Shaping a minibinder for a Pseudomonas DUF2939 protein

The target is a DUF2939 domain-containing protein from Pseudomonas, possibly just one domain of it. Its binding site spans a set of strands, nearby loops and an arginine-bearing helix. Every structure here is predicted, and every binding outcome is computed from those models rather than measured.

The target sequence: MRRGTLAALGLCVLLAGGAATYAWLKAPYDNAAAWAVAEEFLQLLRDDRMEQAYDLTLKEDGLTGRNLSDFGDLVGRQLCSREPLARVWLHPPQSNGNRLRRWLHDRELDMPSLVARFEGACLISIELRRDGAGRWRVHYFQSTAG

The starting binder, 69 residues long: SELEKILKEKEKNIVKNYKRRAKYDDFYEELIDYLVDEFKFFLPKPLEGVPDKDIKKYAKKLYKELEGN

Here is the predicted structure of the unmutated complex.
């Protein structure tokens, strides 16, 4: 086999390998559990099920209120629509490249905190964090209504 | 200016959210992208028609102010 033919084949393999690696780095990975918690939270609020919605919140630092009454006040200020809202995005982007970058810097492989954005009659932002059991919980939420 | 007044009205919320986010994320590109998303969330109308690269320039300026202090 000619050396020029082997060099050309080697280059083609490297270029194909590089393209596959790039595609893998950009590929999203599933965060269905985080989306499910955010959507359940909004659904419970829409259905006026405040105790159940409050049970989905992270109580660690009291950002959603120290009790049900404070939570109700936050909901009254921030819940800008009781109509259904559609997913917009989840931040930071959930990709294999992001996981690799975090691994190279000795960070937890998956982000411990995510922001889910919803849109419809208004915009709502839901900040999600994992609790001690590893389950997604609502850490804070807000709208542009202020 | 009118834009400056609107920015001042929402800046407290953006800074508060940034400081909370920065506890869990110290990657420059992610924090810049976060600030861009915060500008778009709180200031969609003033930023309508502004290219993303110009919004990113404002986000970098705010980042320097927040991390420089």
């Amino acid at each position: 086999m000619r050396r020029g033919t082997l060099a050309a084949l080697g280059l083609c393999v490297l270029l194909a390998g590089g393209a596959a690696t790039y595609a893998w780095l950009k590929a999203p990975y599933d965060n269905a559990a985080a989306w499910a918690v955010a959507e359940e939270f909004l659904q419970l609020l829409r259905d006026d099920r405040m105790e159940q919605a409050y049970d989905l919140t992270l109580k660690e630092d009291g950002l959603t209120g120290r009790n049900l009454s404070d939570f109700g006040d936050l909901v009254g200020r921030q819940l800008c629509s009781r109509e259904p809202l559609a997913r917009v995005w989840l931040h930071p982007p959930q990709s294999n490249g992001n996981r690799l970058r975090r691994w190279l810097h000795d960070r937890e492989l998956d982000m411990p905190s995510l922001v889910a954005r919803f849109e419809g009659a208004c915009l709502i932002s839901i900040e999600l964090r994992r609790d001690g059991a590893g389950r997604w919980r609502v850490h804070y939420f807000q709208s542009t209504a202020g | 200016s009118e834009l400056e007044k609107i920015l001042k009205e929402k800046e407290k919320n953006i800074v508060k959210n940034y400081k909370r986010r920065a506890k869990y994320d110290d990657f420059y590109e992610e924090l810049i992208d976060y600030l861009v998303d915060e500008f778009k969330f709180f200031l969609p109308k003033p930023l309508e028609g502004v290219p993303d690269k110009d919004i990113k320039k404002y986000a970098k300026k705010l980042y320097k102010e927040l991390e420089g202090n």

Each mutant is made from the best design so far, the incumbent, and compared with it.

Binder Y34 rests against target H91, binder E38 forms a salt bridge with target R117, and binder F42 grazes target Q142, S143 and T144. Would Y34G+E38H+F42E bind any differently? Yes, far more weakly, by prediction. The model finds no reliable placement. Lost packing, a lost charge pair and a helix-loosening glycine could all contribute.

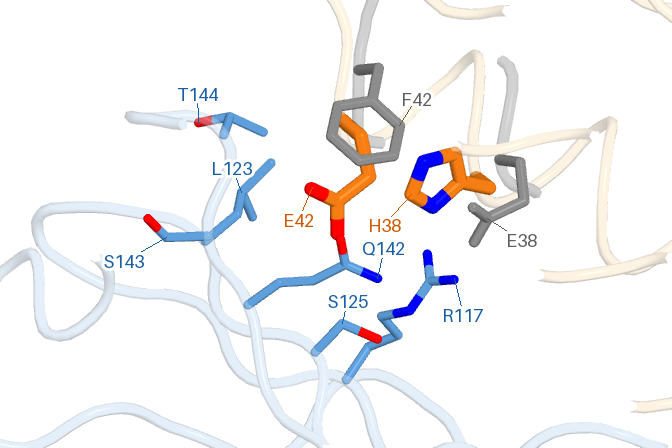
F42E and E38H overlaid on the incumbent near target R117 and Q142, with old side chains gray, new ones orange and target residues blue. Dashes in these pictures mark polar contacts in a single prediction; the description keeps to bonds found in a majority of the models.

Binder R20 lies against target H139 and Y140 and pairs with target E127. Is binding impaired by R20I? Yes, predicted binding is impaired. The isoleucine touches target L63 instead, and binder R21 loses its hydrogen bond to the backbone of target S113. A hydrophobic contact apparently cannot replace arginine's reach and charge.

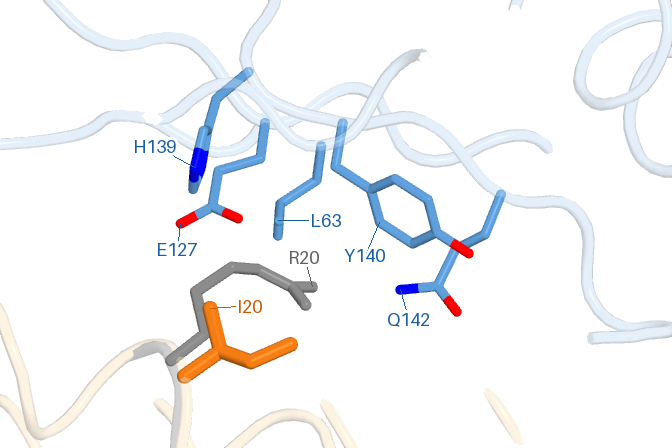
R20I beside target L63, E127, H139 and Y140.

Binder K10 hydrogen-bonds to the backbone of target T144, while binder E38 pairs with target R117. Would swapping in K10Q+E38T be an upgrade? No, it is a large predicted downgrade, with no convincing docked arrangement. Both mutants that remove E38 fare badly, which suggests its salt bridge matters, though neither isolates it.

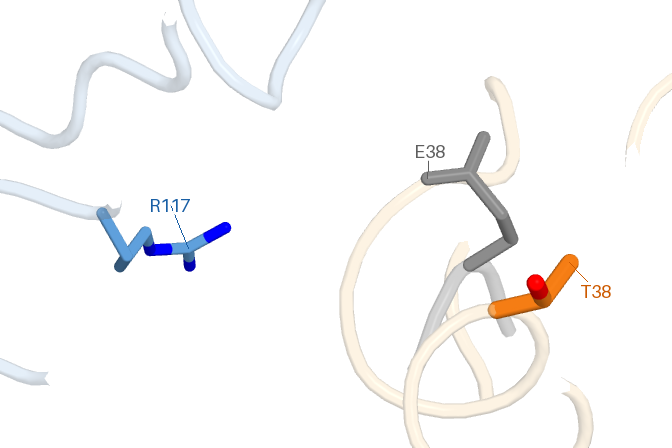
E38T beside target R117.

What should we expect from Y34L, which changes only the binder tyrosine resting on target H91? Binding is likely much impaired. The binder has no dependable position in the model, perhaps because leucine fits against the histidine less well than a flat ring does.

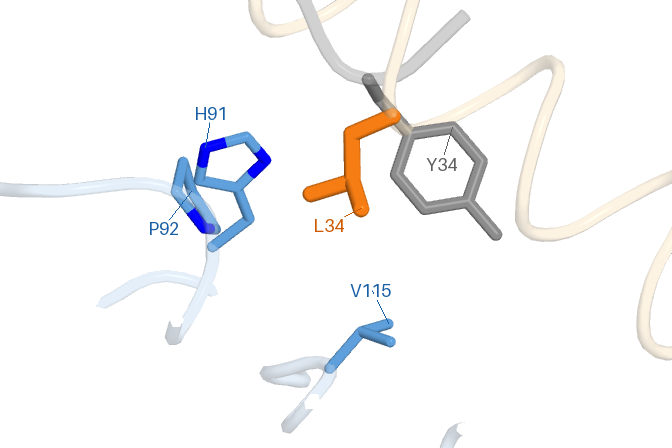
Y34L beside target H91, P92 and V115.

Binder R20 pairs with target E127, and binder F42 brushes target Q142 through T144. Would R20G+F42V change binding? Yes, it is predicted to be far weaker. The complex becomes uncertain. Glycine removes the whole arginine side chain and may loosen the first helix, but valine's share cannot be separated out.

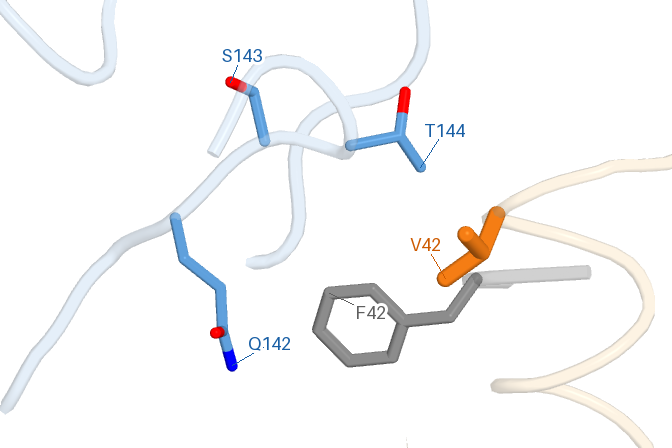
F42V overlaid on the incumbent near target Q142, S143 and T144.

Does binding suffer with R20N alone, replacing the arginine that meets target E127, H139 and Y140? Yes, it is expected to suffer. No trustworthy placement emerges. Asparagine is polar but short and neutral, so polarity alone seems insufficient here.

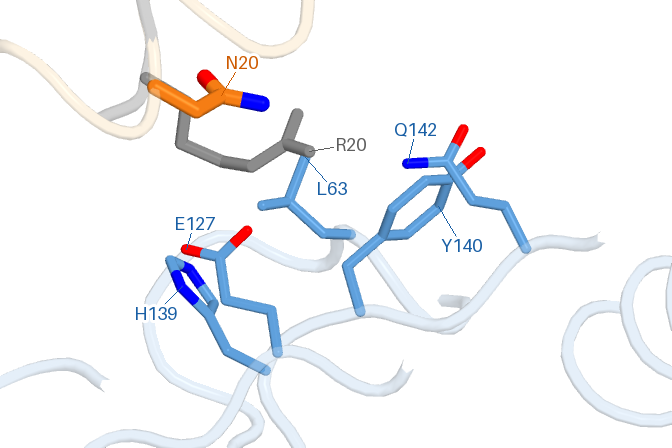
R20N overlaid on the incumbent near target E127, H139 and Y140.

Binder F41 nestles among target R117, L123, I124, S125, Q142, S143 and T144, with binder F42 at the edge of that patch. Would F41L+F42Y be an upgrade? No, it is a computed downgrade, and the model cannot place the binder confidently. Leucine probably covers this broad surface less well, although the added tyrosine hydroxyl could also matter.

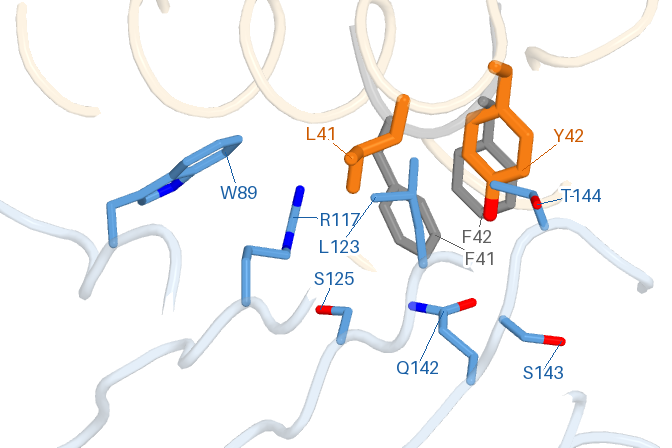
F41L+F42Y overlaid on the incumbent near target R117, L123, S125 and Q142.

In the binder's loop, D26 pairs with target R107, and F27 lies against target R101, R102, H105 and R107. How should D26P+F27D compare? Binding is likely comparable, and the incumbent stays. The proline touches target R107, the new aspartate pairs with target R101, and binder P44 gains contact with target L123. These gains plausibly offset the losses.

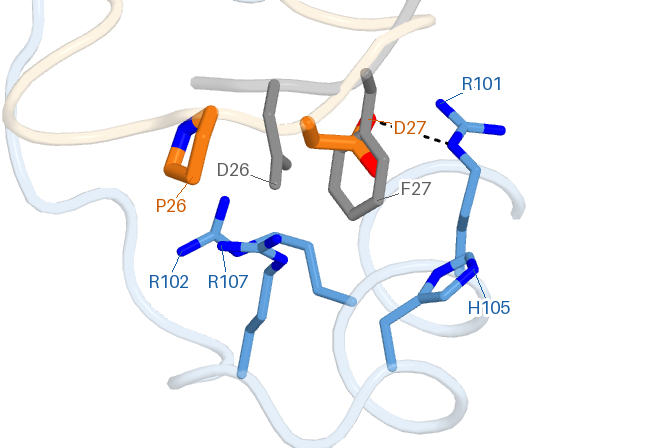
D26P+F27D beside target R101, R102, H105 and R107.

Binder E48 sits in a loop with no lasting target contact. Would E48R bind any differently? Yes, more strongly in the prediction, and it becomes the incumbent. The arginine forms a salt bridge with target E119, so reversing the charge probably recruits an acid that glutamate would repel. Binder D33 and D37 also gain hydrogen bonds to target H91 and W89, respectively.

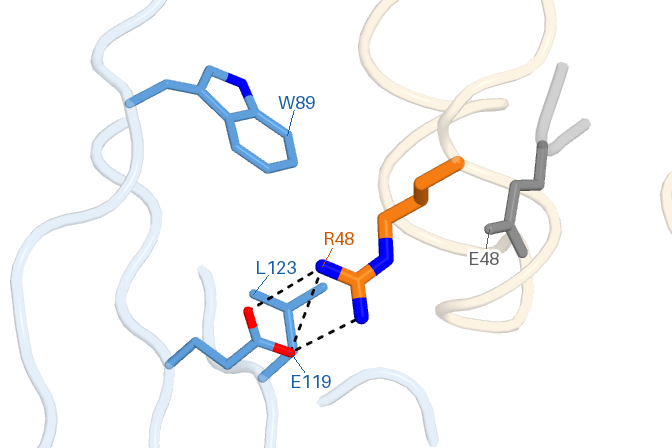
E48R near target W89, E119 and L123, with the earlier binder overlaid.

With R48 carried forward, binder R20 touches target L63, H139 and Y140 and still pairs with target E127. Is binding impaired by R20V? Yes, severely, according to the model. Valine only grazes target R129, and several hydrogen bonds elsewhere disappear. Like the other replacements here, it lacks the length and charge this position seems to need.

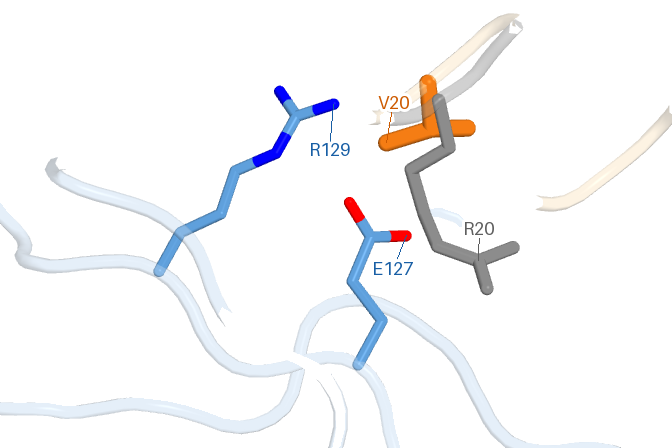
R20V near target E127 and R129, with the earlier binder overlaid.

Binder F27 leans on target R101, H105 and R107. Would swapping in F27E be an upgrade? No, it is a steep predicted downgrade. Glutamate pairs with target R107 but gives up the ring's packing. That loss may be the cause, with the earlier F27D perhaps cushioned by its accompanying proline or different background.

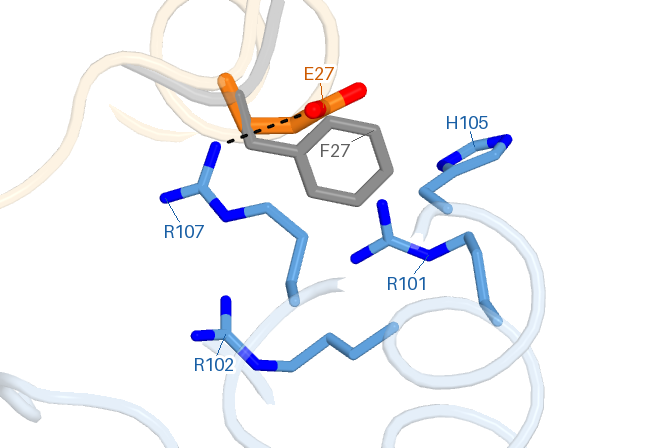
F27E beside target R101, R102, H105 and R107.

What is the outlook for F27Y, which keeps a ring at that same spot against target R101, H105 and R107? Binding is likely far worse. Tyrosine retains the first two contacts but loses the third, and contacts shift along the binder's first helix. The hydroxyl may nudge the binder, though these changes hardly explain so large a drop.

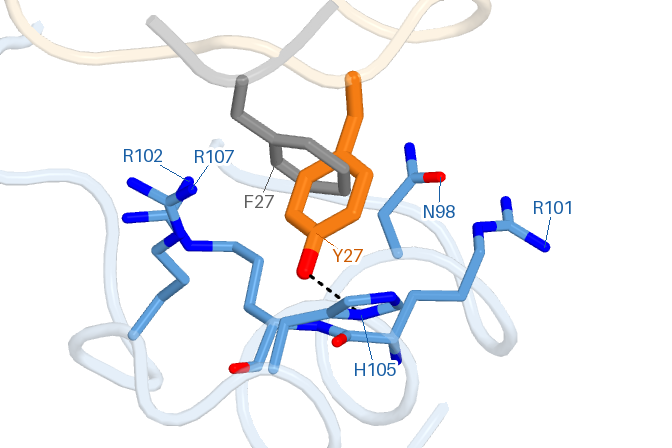
F27Y beside target N98, R101, H105 and R107.

Binder K10 bonds to the backbone of target T144. Binder D25 pairs with target R102 and R107 and touches target P112, while binder D33 pairs with target R101 and makes a backbone hydrogen bond to target H91. Would K10L+D25Q+D33T alter binding? Yes, it is modelled as far weaker, without a reliable placement. Removing two acids facing an arginine cluster is a plausible cause, though losing the lysine may contribute.

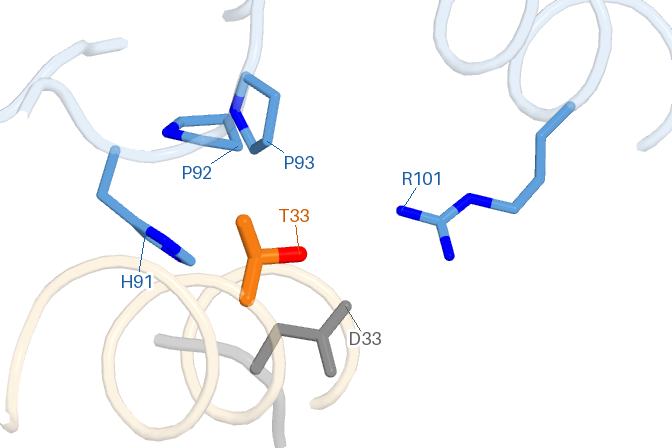
D33T overlaid on the incumbent near target H91, P92, P93 and R101.

On the binder's second helix, E29 skims target R101, and Y34 now only brushes target H91, V115 and E127. Is binding impaired by E29D+Y34I? Not at all; predicted binding is enhanced, and both substitutions join the incumbent. The aspartate has no steady contact and the isoleucine just grazes target H91. However, binder R21 now hydrogen-bonds to target H91 and lies against target V115, despite nearing the like-charged target R117. A smaller residue at 34 may make room for it. Yet Y34L fared badly earlier, so shape, background or E29D presumably matters too.

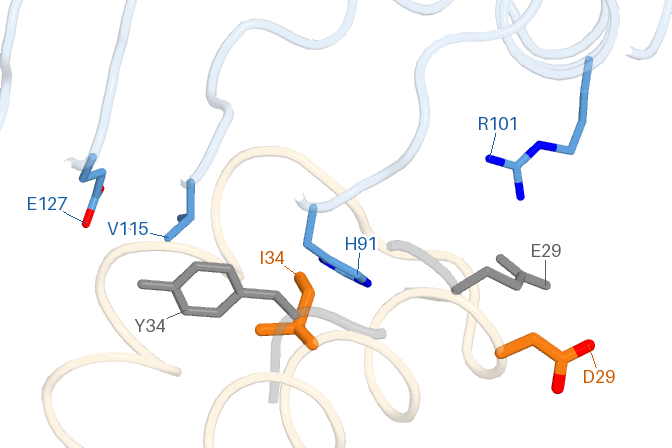
E29D+Y34I beside target H91, R101, V115 and E127.

Binder L7 and I14, on the first helix, make no steady target contact, and binder D25 now only skirts target R102 and M111. Would L7M+I14V+D25A be an upgrade? Yes, it is a predicted upgrade, and all three are kept. Only the alanine reaches the target, lightly, at M111. Nearby, binder D26 gains a salt bridge with target R102 and packing against target R107, and binder F27 also meets target R102. The loop may settle better, but no single substitution can take the credit.

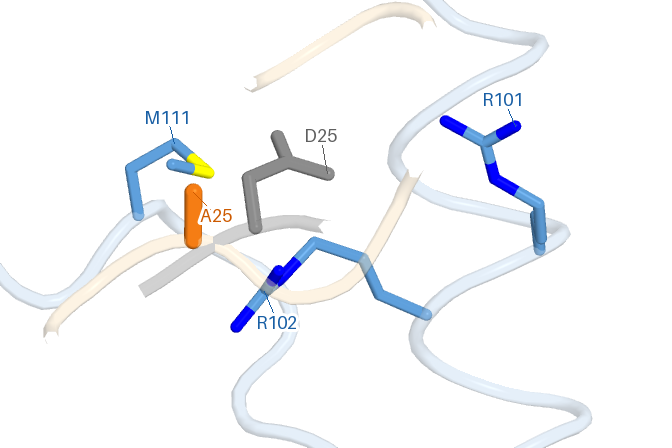
D25A beside target R101, R102 and M111.

Binder E30 hydrogen-bonds to target N98, pairs with target R102 and touches target M111. What should E30M do? Binding is likely greatly impaired. The model offers no credible complex, probably because methionine cannot reproduce the carboxylate's polar interactions.

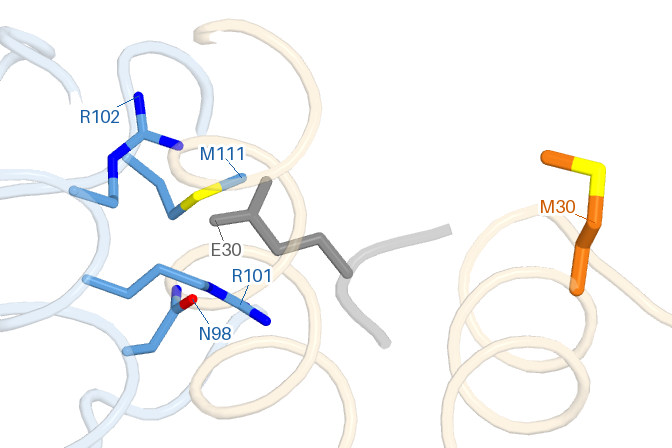
E30M overlaid on the incumbent near target N98, R102 and M111.

Binder N17, on the first helix, hydrogen-bonds to target Q142. Would N17Y bind any differently? Yes, far more weakly, the prediction says. Tyrosine keeps a hydrogen bond there and adds packing, but binder R20, F41 and R48 lose contact with target Y140, I124 and W89, respectively. The bulky ring may push the wider interface out of alignment.

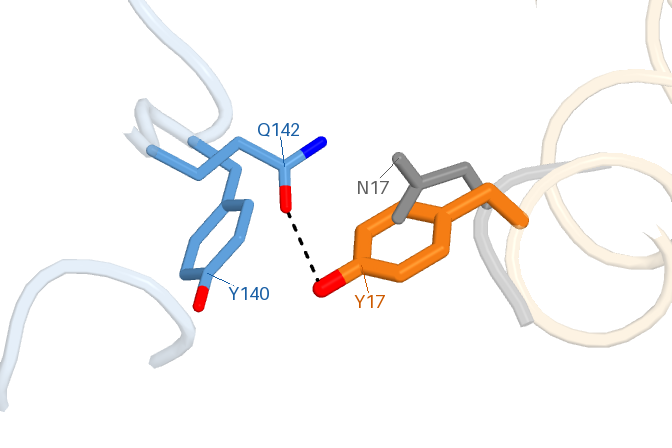
N17Y beside target Y140 and Q142.

The best design carries L7M+I14V+D25A+E29D+Y34I+E48R. It is predicted to bind far better than the start, and its interface is modelled with confidence.

Its sequence: SELEKIMKEKEKNVVKNYKRRAKYADFYDELIDILVDEFKFFLPKPLRGVPDKDIKKYAKKLYKELEGN

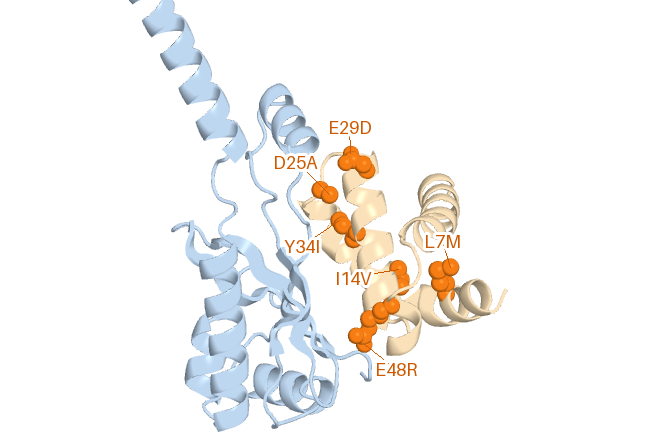
The final complex, with the target pale blue, the binder pale orange and side chains that differ from the start as orange spheres.

Against this target, the predictions favor well-placed opposite charges around aromatic packing. They prefer arginine at binder positions 20 and 48, facing target E127 and E119, and glutamate at binder position 30, facing target N98 and R102. Phenylalanine suits binder position 27 against the target helix, and a small hydrogen-bonding residue suits binder position 17 beside target Q142. Binder F41 on the strands and binder E38 opposite target R117 also look important, though both were changed only in combinations. Binder Y24 and D37 make extensive contacts but remain untested.

The predictions disfavor neutral replacements at binder positions 20 and 30, a bulky ring at 17, and glutamate or tyrosine alone at 27. Binder position 34 appears to depend on its surroundings, so a side chain there is best judged together with its neighbours.